A methionine in a loop, flanked by a short strand and a helix bearing acidic side chains, marked the site on the CTP/GMP synthase operon protein of Halobacteria against which a nanobody was varied. All structures and binding effects described here were computed rather than measured, and may be mistaken.

Target sequence: MSMDAIVAGPDEDDIGEALEAAGADVARVTGVLSRPTLEEAGVLEAELYVLTDVSEATTIPIVCDLNDEIRTVVYARETIPDFIKGQLDLAVDPQLMDAAVVADELTS

Starting nanobody: QLQLVESGGGLVQAGGSLRLSCTASGSVGTMGWFRQGPGKEREFVAVIGSALGVTYYVDSVKGRFTISRDNAKNTLYLQMNSLKSEDTAVYYCAAFDYRRGNYDYWGKGTRVTVSS

Modelled complex:
Amino acid sequence: MSMDAIVAGPDEDDIGEALEAAGADVARVTGVLSRPTLEEAGVLEAELYVLTDVSEATTIPIVCDLNDEIRTVVYARETIPDFIKGQLDLAVDPQLMDAAVVADELTS
Amino acid sequence: QLQLVESGGGLVQAGGSLRLSCTASGSVGTMGWFRQGPGKEREFVAVIGSALGVTYYVDSVKGRFTISRDNAKNTLYLQMNSLKSEDTAVYYCAAFDYRRGNYDYWGKGTRVTVSS
């Protein structure tokens, strides 16, 4: 059984690749992040939403409204806005934890 | 409250080997080793995941150090081979808190001295 995950934003620190290596089915979303694009990527059914671009932090409450069972993760170097902190299950700076180790945590 | 206790430090000649242990007082997730040499800032050494045991090392120790864990004993290990004088440091065991995004749990450290 594989985990369905969405990686929203660039994958410069390899979290999407690490999730795939750990056995997850990863839908990658770039460009315009909107409710329709998140639904097309499978957000209603996904188990995991990983945001790598903190400028798109408003997608966190949108994702939580669309799927109340989804795990929410920020994997980014930038400071996380206060308004989403209560809706995150994990928040990790790539400088502090390598993507392969984070993916191990997320897929277990 | 989670407690981490290191052991196994000591004096060893260059080229020698030493094995560090860290016992946790309860079940822990991702764990790692850090070290602080004389007059230096604390630096990352190695980390290991709790499920699949995925590891990551700082470049200066790759091929010489091996991190491992025994989840039944709540114990983390660091096997240090081919030791160099620059490996002289206090070695700290740490556990990562994914909700806070940081290493929030630390041991008191164990001293390793590598003599020439």

Numbering runs sequentially along each chain, not by an antibody scheme. The methionine, target Met97, lay against binder Thr30, Val47, Phe96 and Tyr103, while binder residues 51 to 56 ran beside the target helix. Each variant was made from the parent, the best nanobody so far, and compared with it.

The first mutation, Gly49Tyr, replaced a glycine that only grazed target Val101 and Asp104. With it in place, predicted binding fell sharply. No reliable pose emerged, perhaps because a ring could not fit so close to the helix.

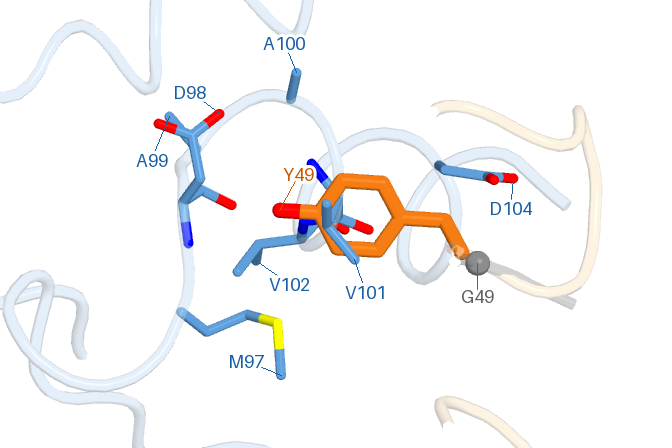
Gly49Tyr laid onto the parent's pose, with the old residue in gray, the new in orange and target residues, including Val101 and Asp104, in blue. Throughout, dashed lines are the polar contacts of just the one model drawn; the text follows the consensus of the predictions, so the two can differ.

Tyr98Met altered a residue that rested on target Leu90, Val92 and Glu105 and shared a main-chain hydrogen bond with target Ala91. Owing to this mutation, the modelled complex weakened. Its geometry was uncertain, but a flexible chain may cover the strand less well than a flat ring.

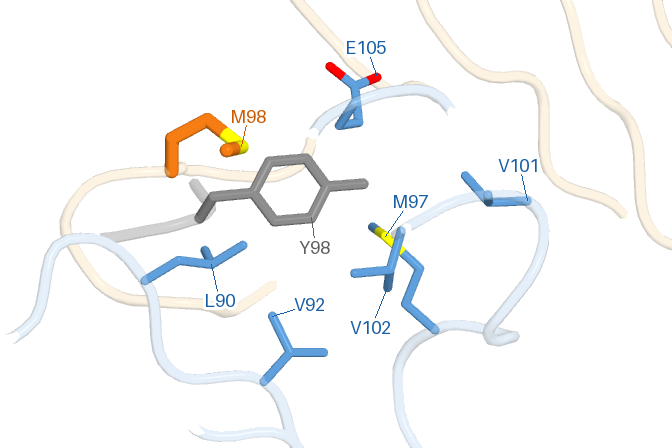
Tyr98Met beside target Leu90, Val92 and Glu105.

Tyr98Leu put a branched aliphatic side chain in place of the same tyrosine. As far as binding the target went, it was predicted to be detrimental. The new contacts could not be assigned, but the two replacements together suggested that hydrophobicity alone was insufficient here.

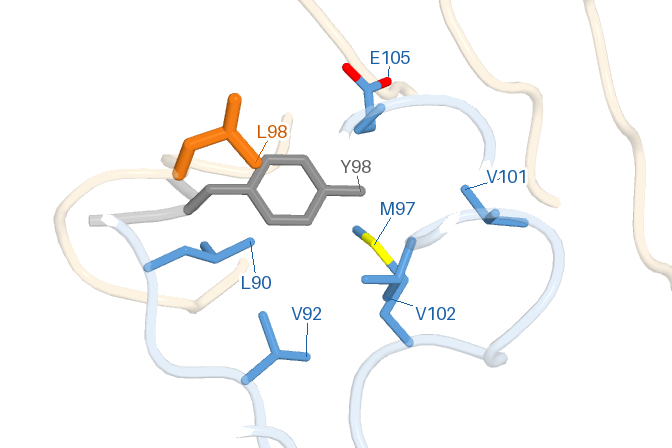
Tyr98Leu beside target Leu90, Val92 and Glu105.

The next variant paired Tyr98Leu with Val54Arg, at a valine seated on target Ala100, Val101 and Asp104. One would expect it to bind more weakly than the parent. It had no dependable pose, and since Tyr98Leu alone had fared similarly, the arginine's effect remained unclear.

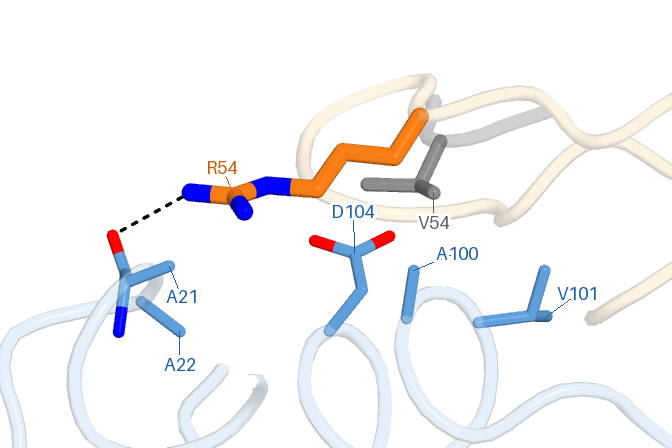
Val54Arg near target Ala100, Val101 and Asp104.

Phe96Leu removed a ring that lay against target Val92 and Met97. With leucine there, computed binding dropped steeply. The nanobody could not be placed with confidence; the broad ring had probably spanned these nonpolar side chains as leucine could not.

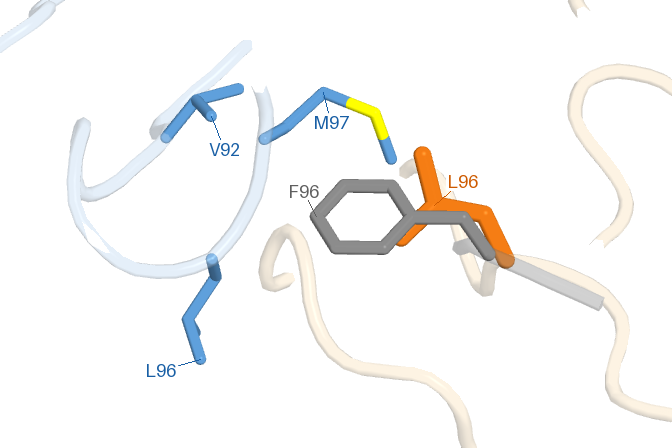
Phe96Leu overlaid on the parent's pose, with target Val92, Leu96 and Met97.

Arg99Tyr changed a residue in glancing contact with target Leu88 and Asp89. Owing to the exchange, the complex was predicted to weaken, and its arrangement became uncertain. So slight a contact did not explain the result, although losing a positive charge near target Asp89 may have mattered.

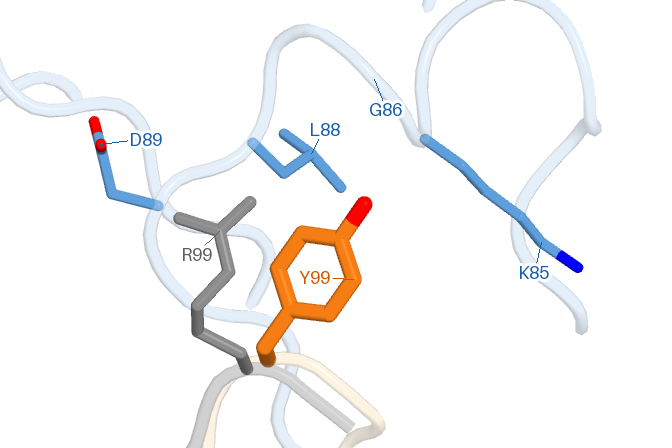
Arg99Tyr near target Leu88 and Asp89.

Thr30Val exchanged a hydroxyl for a methyl group in a side chain touching target Met97. For predicted binding, this was strongly detrimental. No trustworthy pose showed why, but because the two residues are nearly alike in shape, the hydroxyl may have helped to organize the binder's loop.

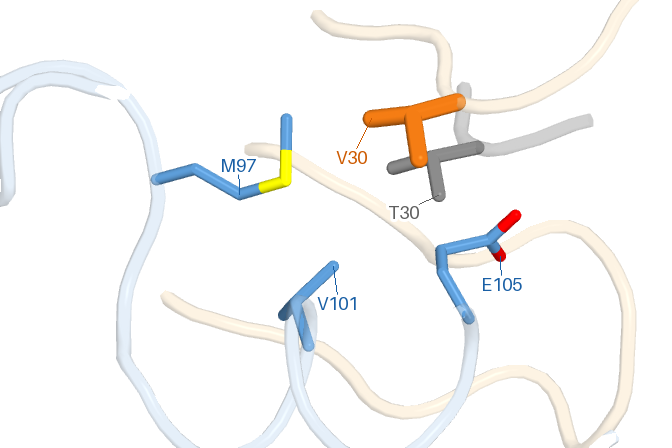
Thr30Val with target Met97, Val101 and Glu105.

Thr30Asn and Val54Leu together enlarged that threonine and the valine lying on the target helix. This variant would be expected to bind far more weakly than the parent. Its contacts were unresolved, and neither mutation was tried alone, so the loss could not be apportioned.

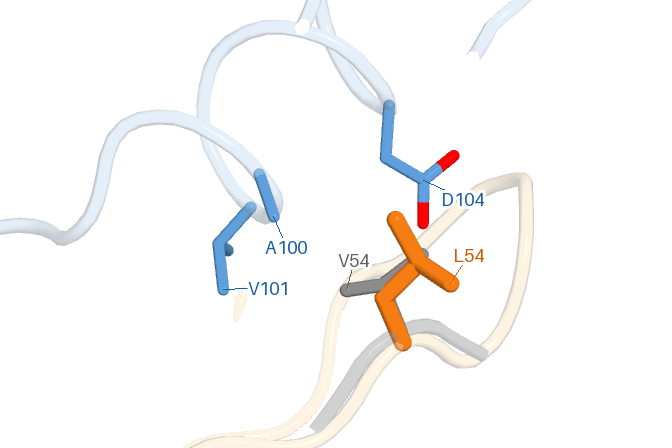
Val54Leu superimposed on the parent's pose, with target Ala100, Val101 and Asp104.

Gly53Tyr added a ring where the binder's backbone formed a hydrogen bond to target Asp104. With this mutation in place, modelled binding fell greatly and no clear pose remained. The turn may have needed the small size or backbone freedom of glycine.

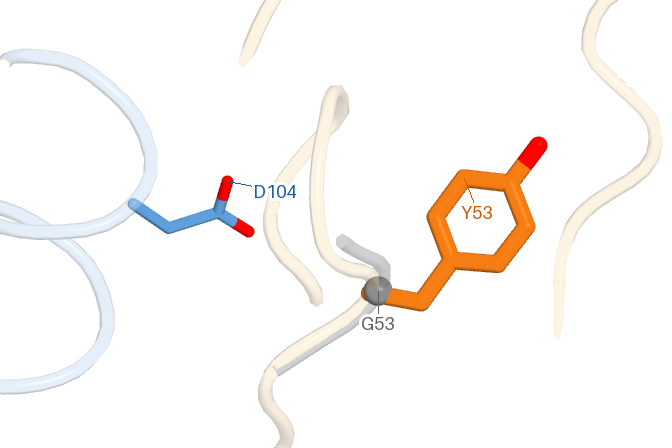
Gly53Tyr laid onto the parent's pose beside target Asp104.

Gly49Tyr and Gly53His replaced both glycines near target Asp104. Owing to the pair, the computed complex weakened severely and had no well-defined structure. Gly49Tyr alone had caused a large loss, so little could be inferred about the histidine.

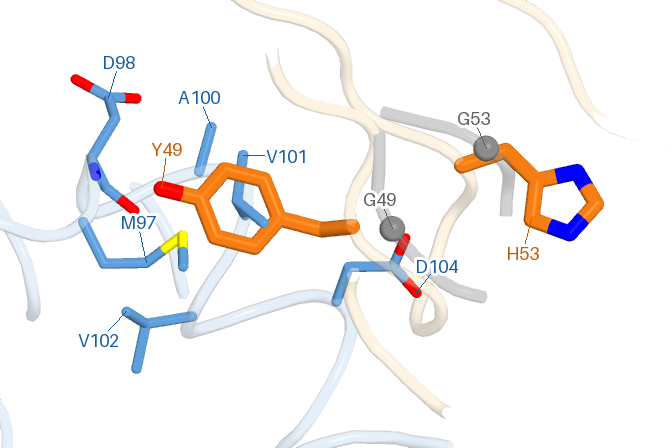
Gly49Tyr and Gly53His overlaid on the parent's pose, near target Val101 and Asp104.

Gly49Tyr was then combined with Tyr98Leu, changing one position facing the target helix and one on the target strand. In terms of predicted binding, the combination was highly detrimental. No pose could be trusted, and the result was consistent with the losses from each mutation separately.

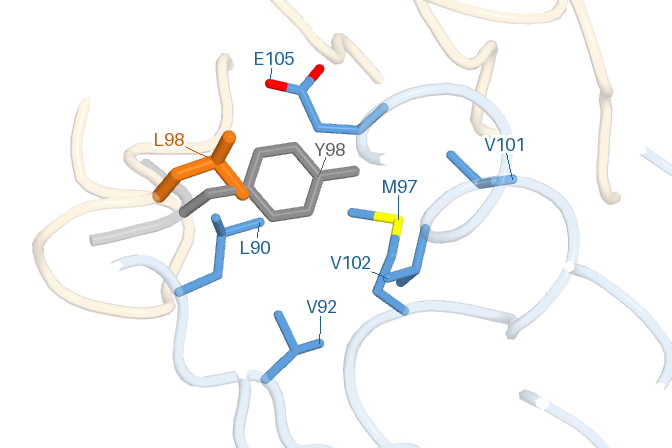
Tyr98Leu superimposed on the parent's pose, with target Leu90, Val92 and Glu105.

Leu52Arg replaced a leucine that leaned on target Asp104 and bonded to it through the backbone. One would expect this variant to bind more tightly, and it became the parent. The arginine kept both contacts and added a salt bridge to target Asp104 and a hydrogen bond to target Thr107. Binder Gly53 and Val54 lost their backbone hydrogen bonds to the aspartate, but pairing its charge apparently outweighed that cost.

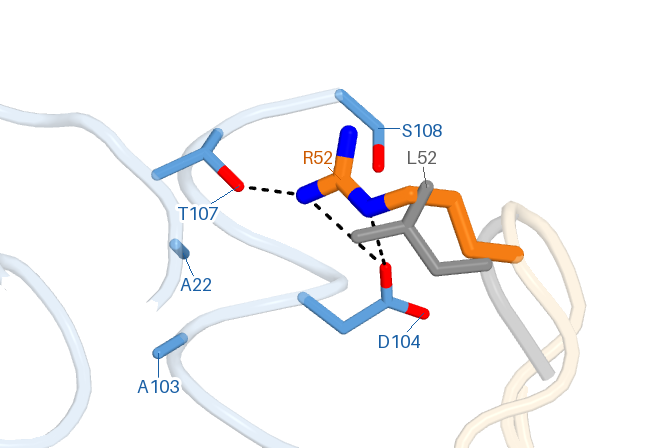
Leu52Arg with target Asp104, Thr107 and Ser108.

Tyr56Lys changed a tyrosine lying against target Asp98. Owing to this mutation, the modelled complex strengthened, and the lysine was carried forward with Arg52. It preserved the contact and formed a salt bridge with the aspartate, while binder Ala51 settled against target Ser108. A carboxylate was presumably better served by a positive partner than by an aromatic ring.

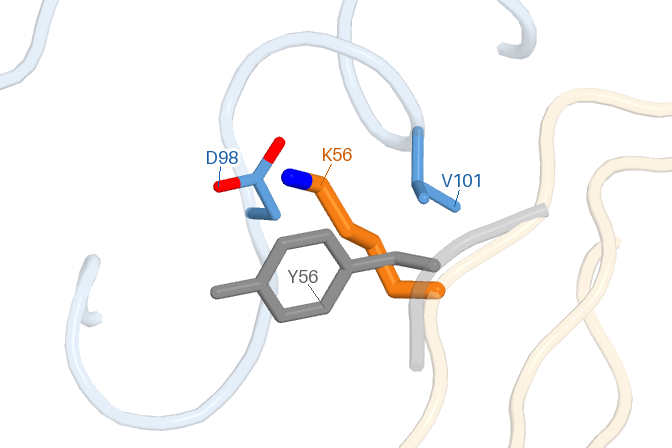
Tyr56Lys with target Asp98 and Val101.

Val54Thr introduced a hydroxyl into the side chain resting on target Ala100, Val101 and Asp104. As far as predicted binding went, it was about neutral, and the parent kept valine. Threonine retained the packing and made backbone and side-chain hydrogen bonds to target Asp104, to which binder Gly53 also bonded again. Binder Arg52 lost its salt bridge, however, so gains and losses around one aspartate may have cancelled.

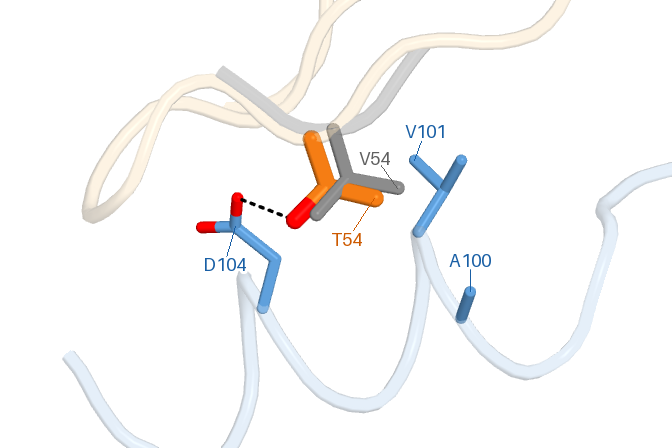
Val54Thr with target Ala100, Val101 and Asp104.

Tyr103Asn put a small amide in place of a ring touching target Met97. With asparagine there, computed binding fell sharply. The pose was indeterminate, but the methionine had probably lost part of its cover, since thioether side chains pack well against aromatic rings.

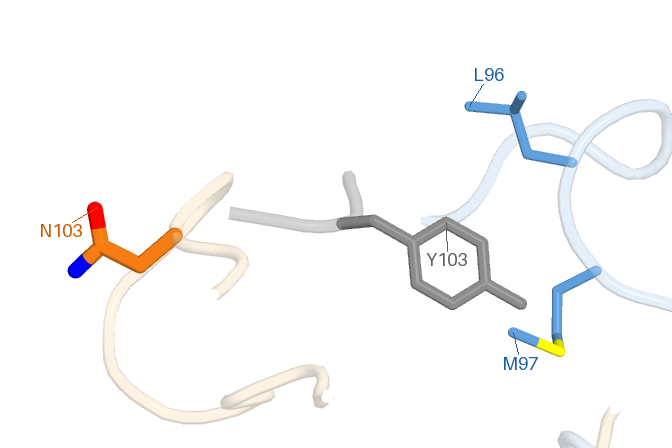
Tyr103Asn laid onto the parent's pose beside target Leu96 and Met97.

Gly29Ser and Ala51Ser came together. In the parent, the glycine just brushed target Glu105, while the alanine touched target Asp104 and Ser108 and made a backbone hydrogen bond to the former. The variant would be expected to bind more tightly, and both serines were retained. Binder Ser29 still only brushed the glutamate, and Ser51 kept the hydrogen bond and the contact with target Ser108 but no longer packed against the aspartate. These contacts did not explain the gain, and neither mutation could be credited alone.

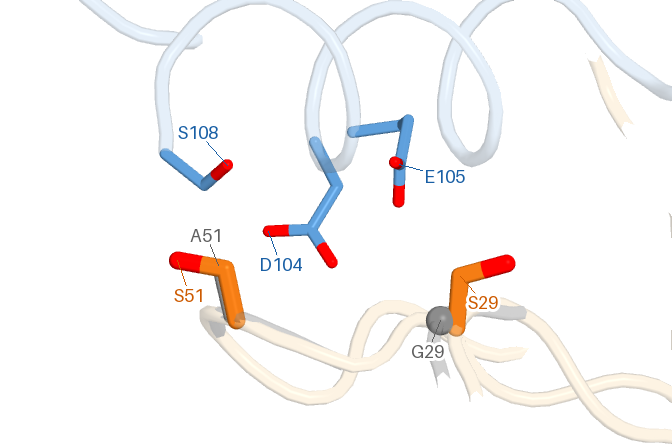
Ala51Ser and Gly29Ser with target Asp104, Glu105 and Ser108.

Tyr98Leu and Tyr103Thr removed one ring from the target strand and another from target Met97. With both in place, predicted binding dropped greatly and no credible pose was found. Lost aromatic packing was the likely cause, in keeping with earlier mutations at each position.

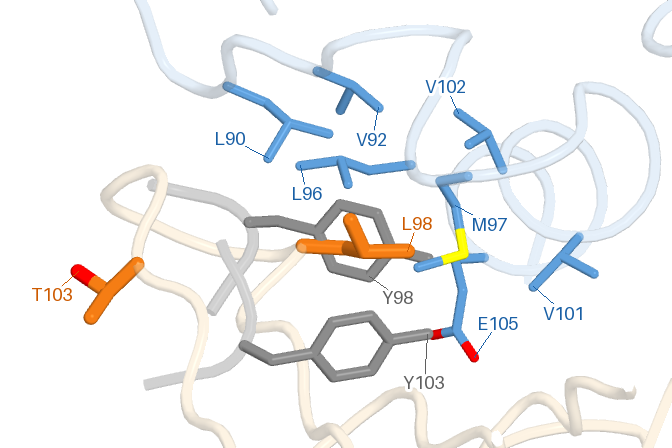
Tyr98Leu and Tyr103Thr near target Leu90, Val92 and Met97.

Phe96Ala reduced the side chain on target Val92 and Met97 to a methyl group. Owing to this truncation, the modelled complex weakened drastically. Its contacts could not be defined, but as with leucine, a smaller residue probably left the nonpolar patch poorly covered.

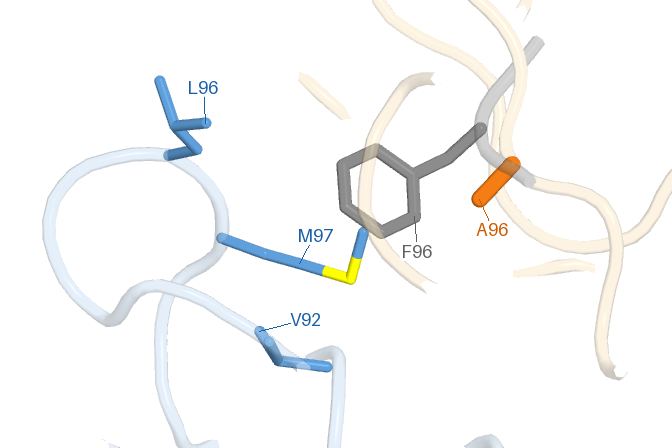
Phe96Ala with target Val92, Leu96 and Met97.

Gly49Ile and Arg52Tyr changed the glycine skirting target Val101 and Asp104 and the arginine bonded to target Asp104 and Thr107. For binding, the pair was predicted to be strongly detrimental. Without a reliable pose or either single mutation, possible crowding by isoleucine could not be separated from loss of the salt bridge.

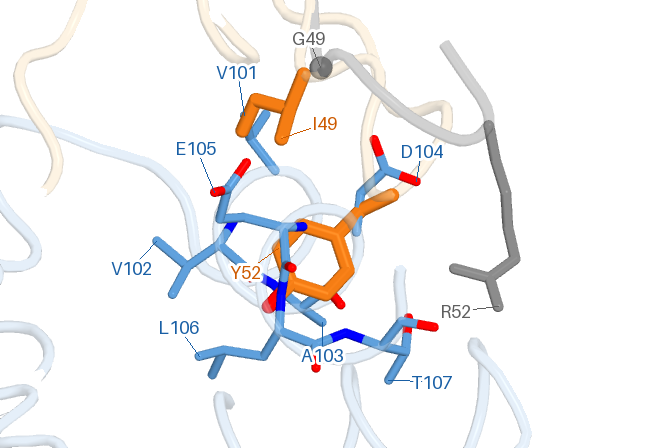
Arg52Tyr and Gly49Ile overlaid on the parent's pose, with target Val101, Asp104 and Thr107.

The best design overall carried Gly29Ser, Ala51Ser, Leu52Arg and Tyr56Lys. Its interface was modelled with confidence, and its predicted binding was far better than that of the starting nanobody.

Final nanobody: QLQLVESGGGLVQAGGSLRLSCTASGSVSTMGWFRQGPGKEREFVAVIGSSRGVTKYVDSVKGRFTISRDNAKNTLYLQMNSLKSEDTAVYYCAAFDYRRGNYDYWGKGTRVTVSS

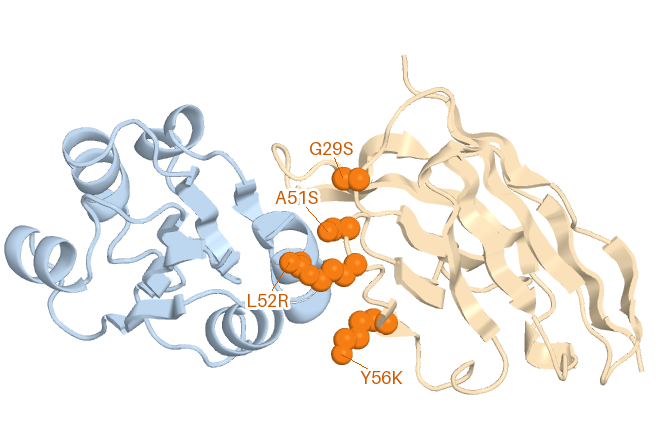
The whole final complex, with the target in pale blue, the binder in pale orange and the side chains that differ from the start as orange spheres.

Taken together, the predictions favored aromatic rings over the target's nonpolar patch and positive charges opposite its aspartates. Binder Phe96 and Tyr103 covered target Met97, joined by binder Thr30 and Val47, while binder Tyr98 lay along target Leu90 to Val92. Binder Arg52 paired with target Asp104, and binder Lys56 with target Asp98. Small residues completed the site: binder Ser50 bonded to target Glu105, binder position 54 accepted valine or threonine, and serines at 29 and 51 were favored as a pair. In the binder, the predictions argued against replacing the rings at 96, 98 and 103 with smaller side chains, adding bulk at Gly49 or Gly53, and exchanging Thr30 for valine or Arg99 for tyrosine.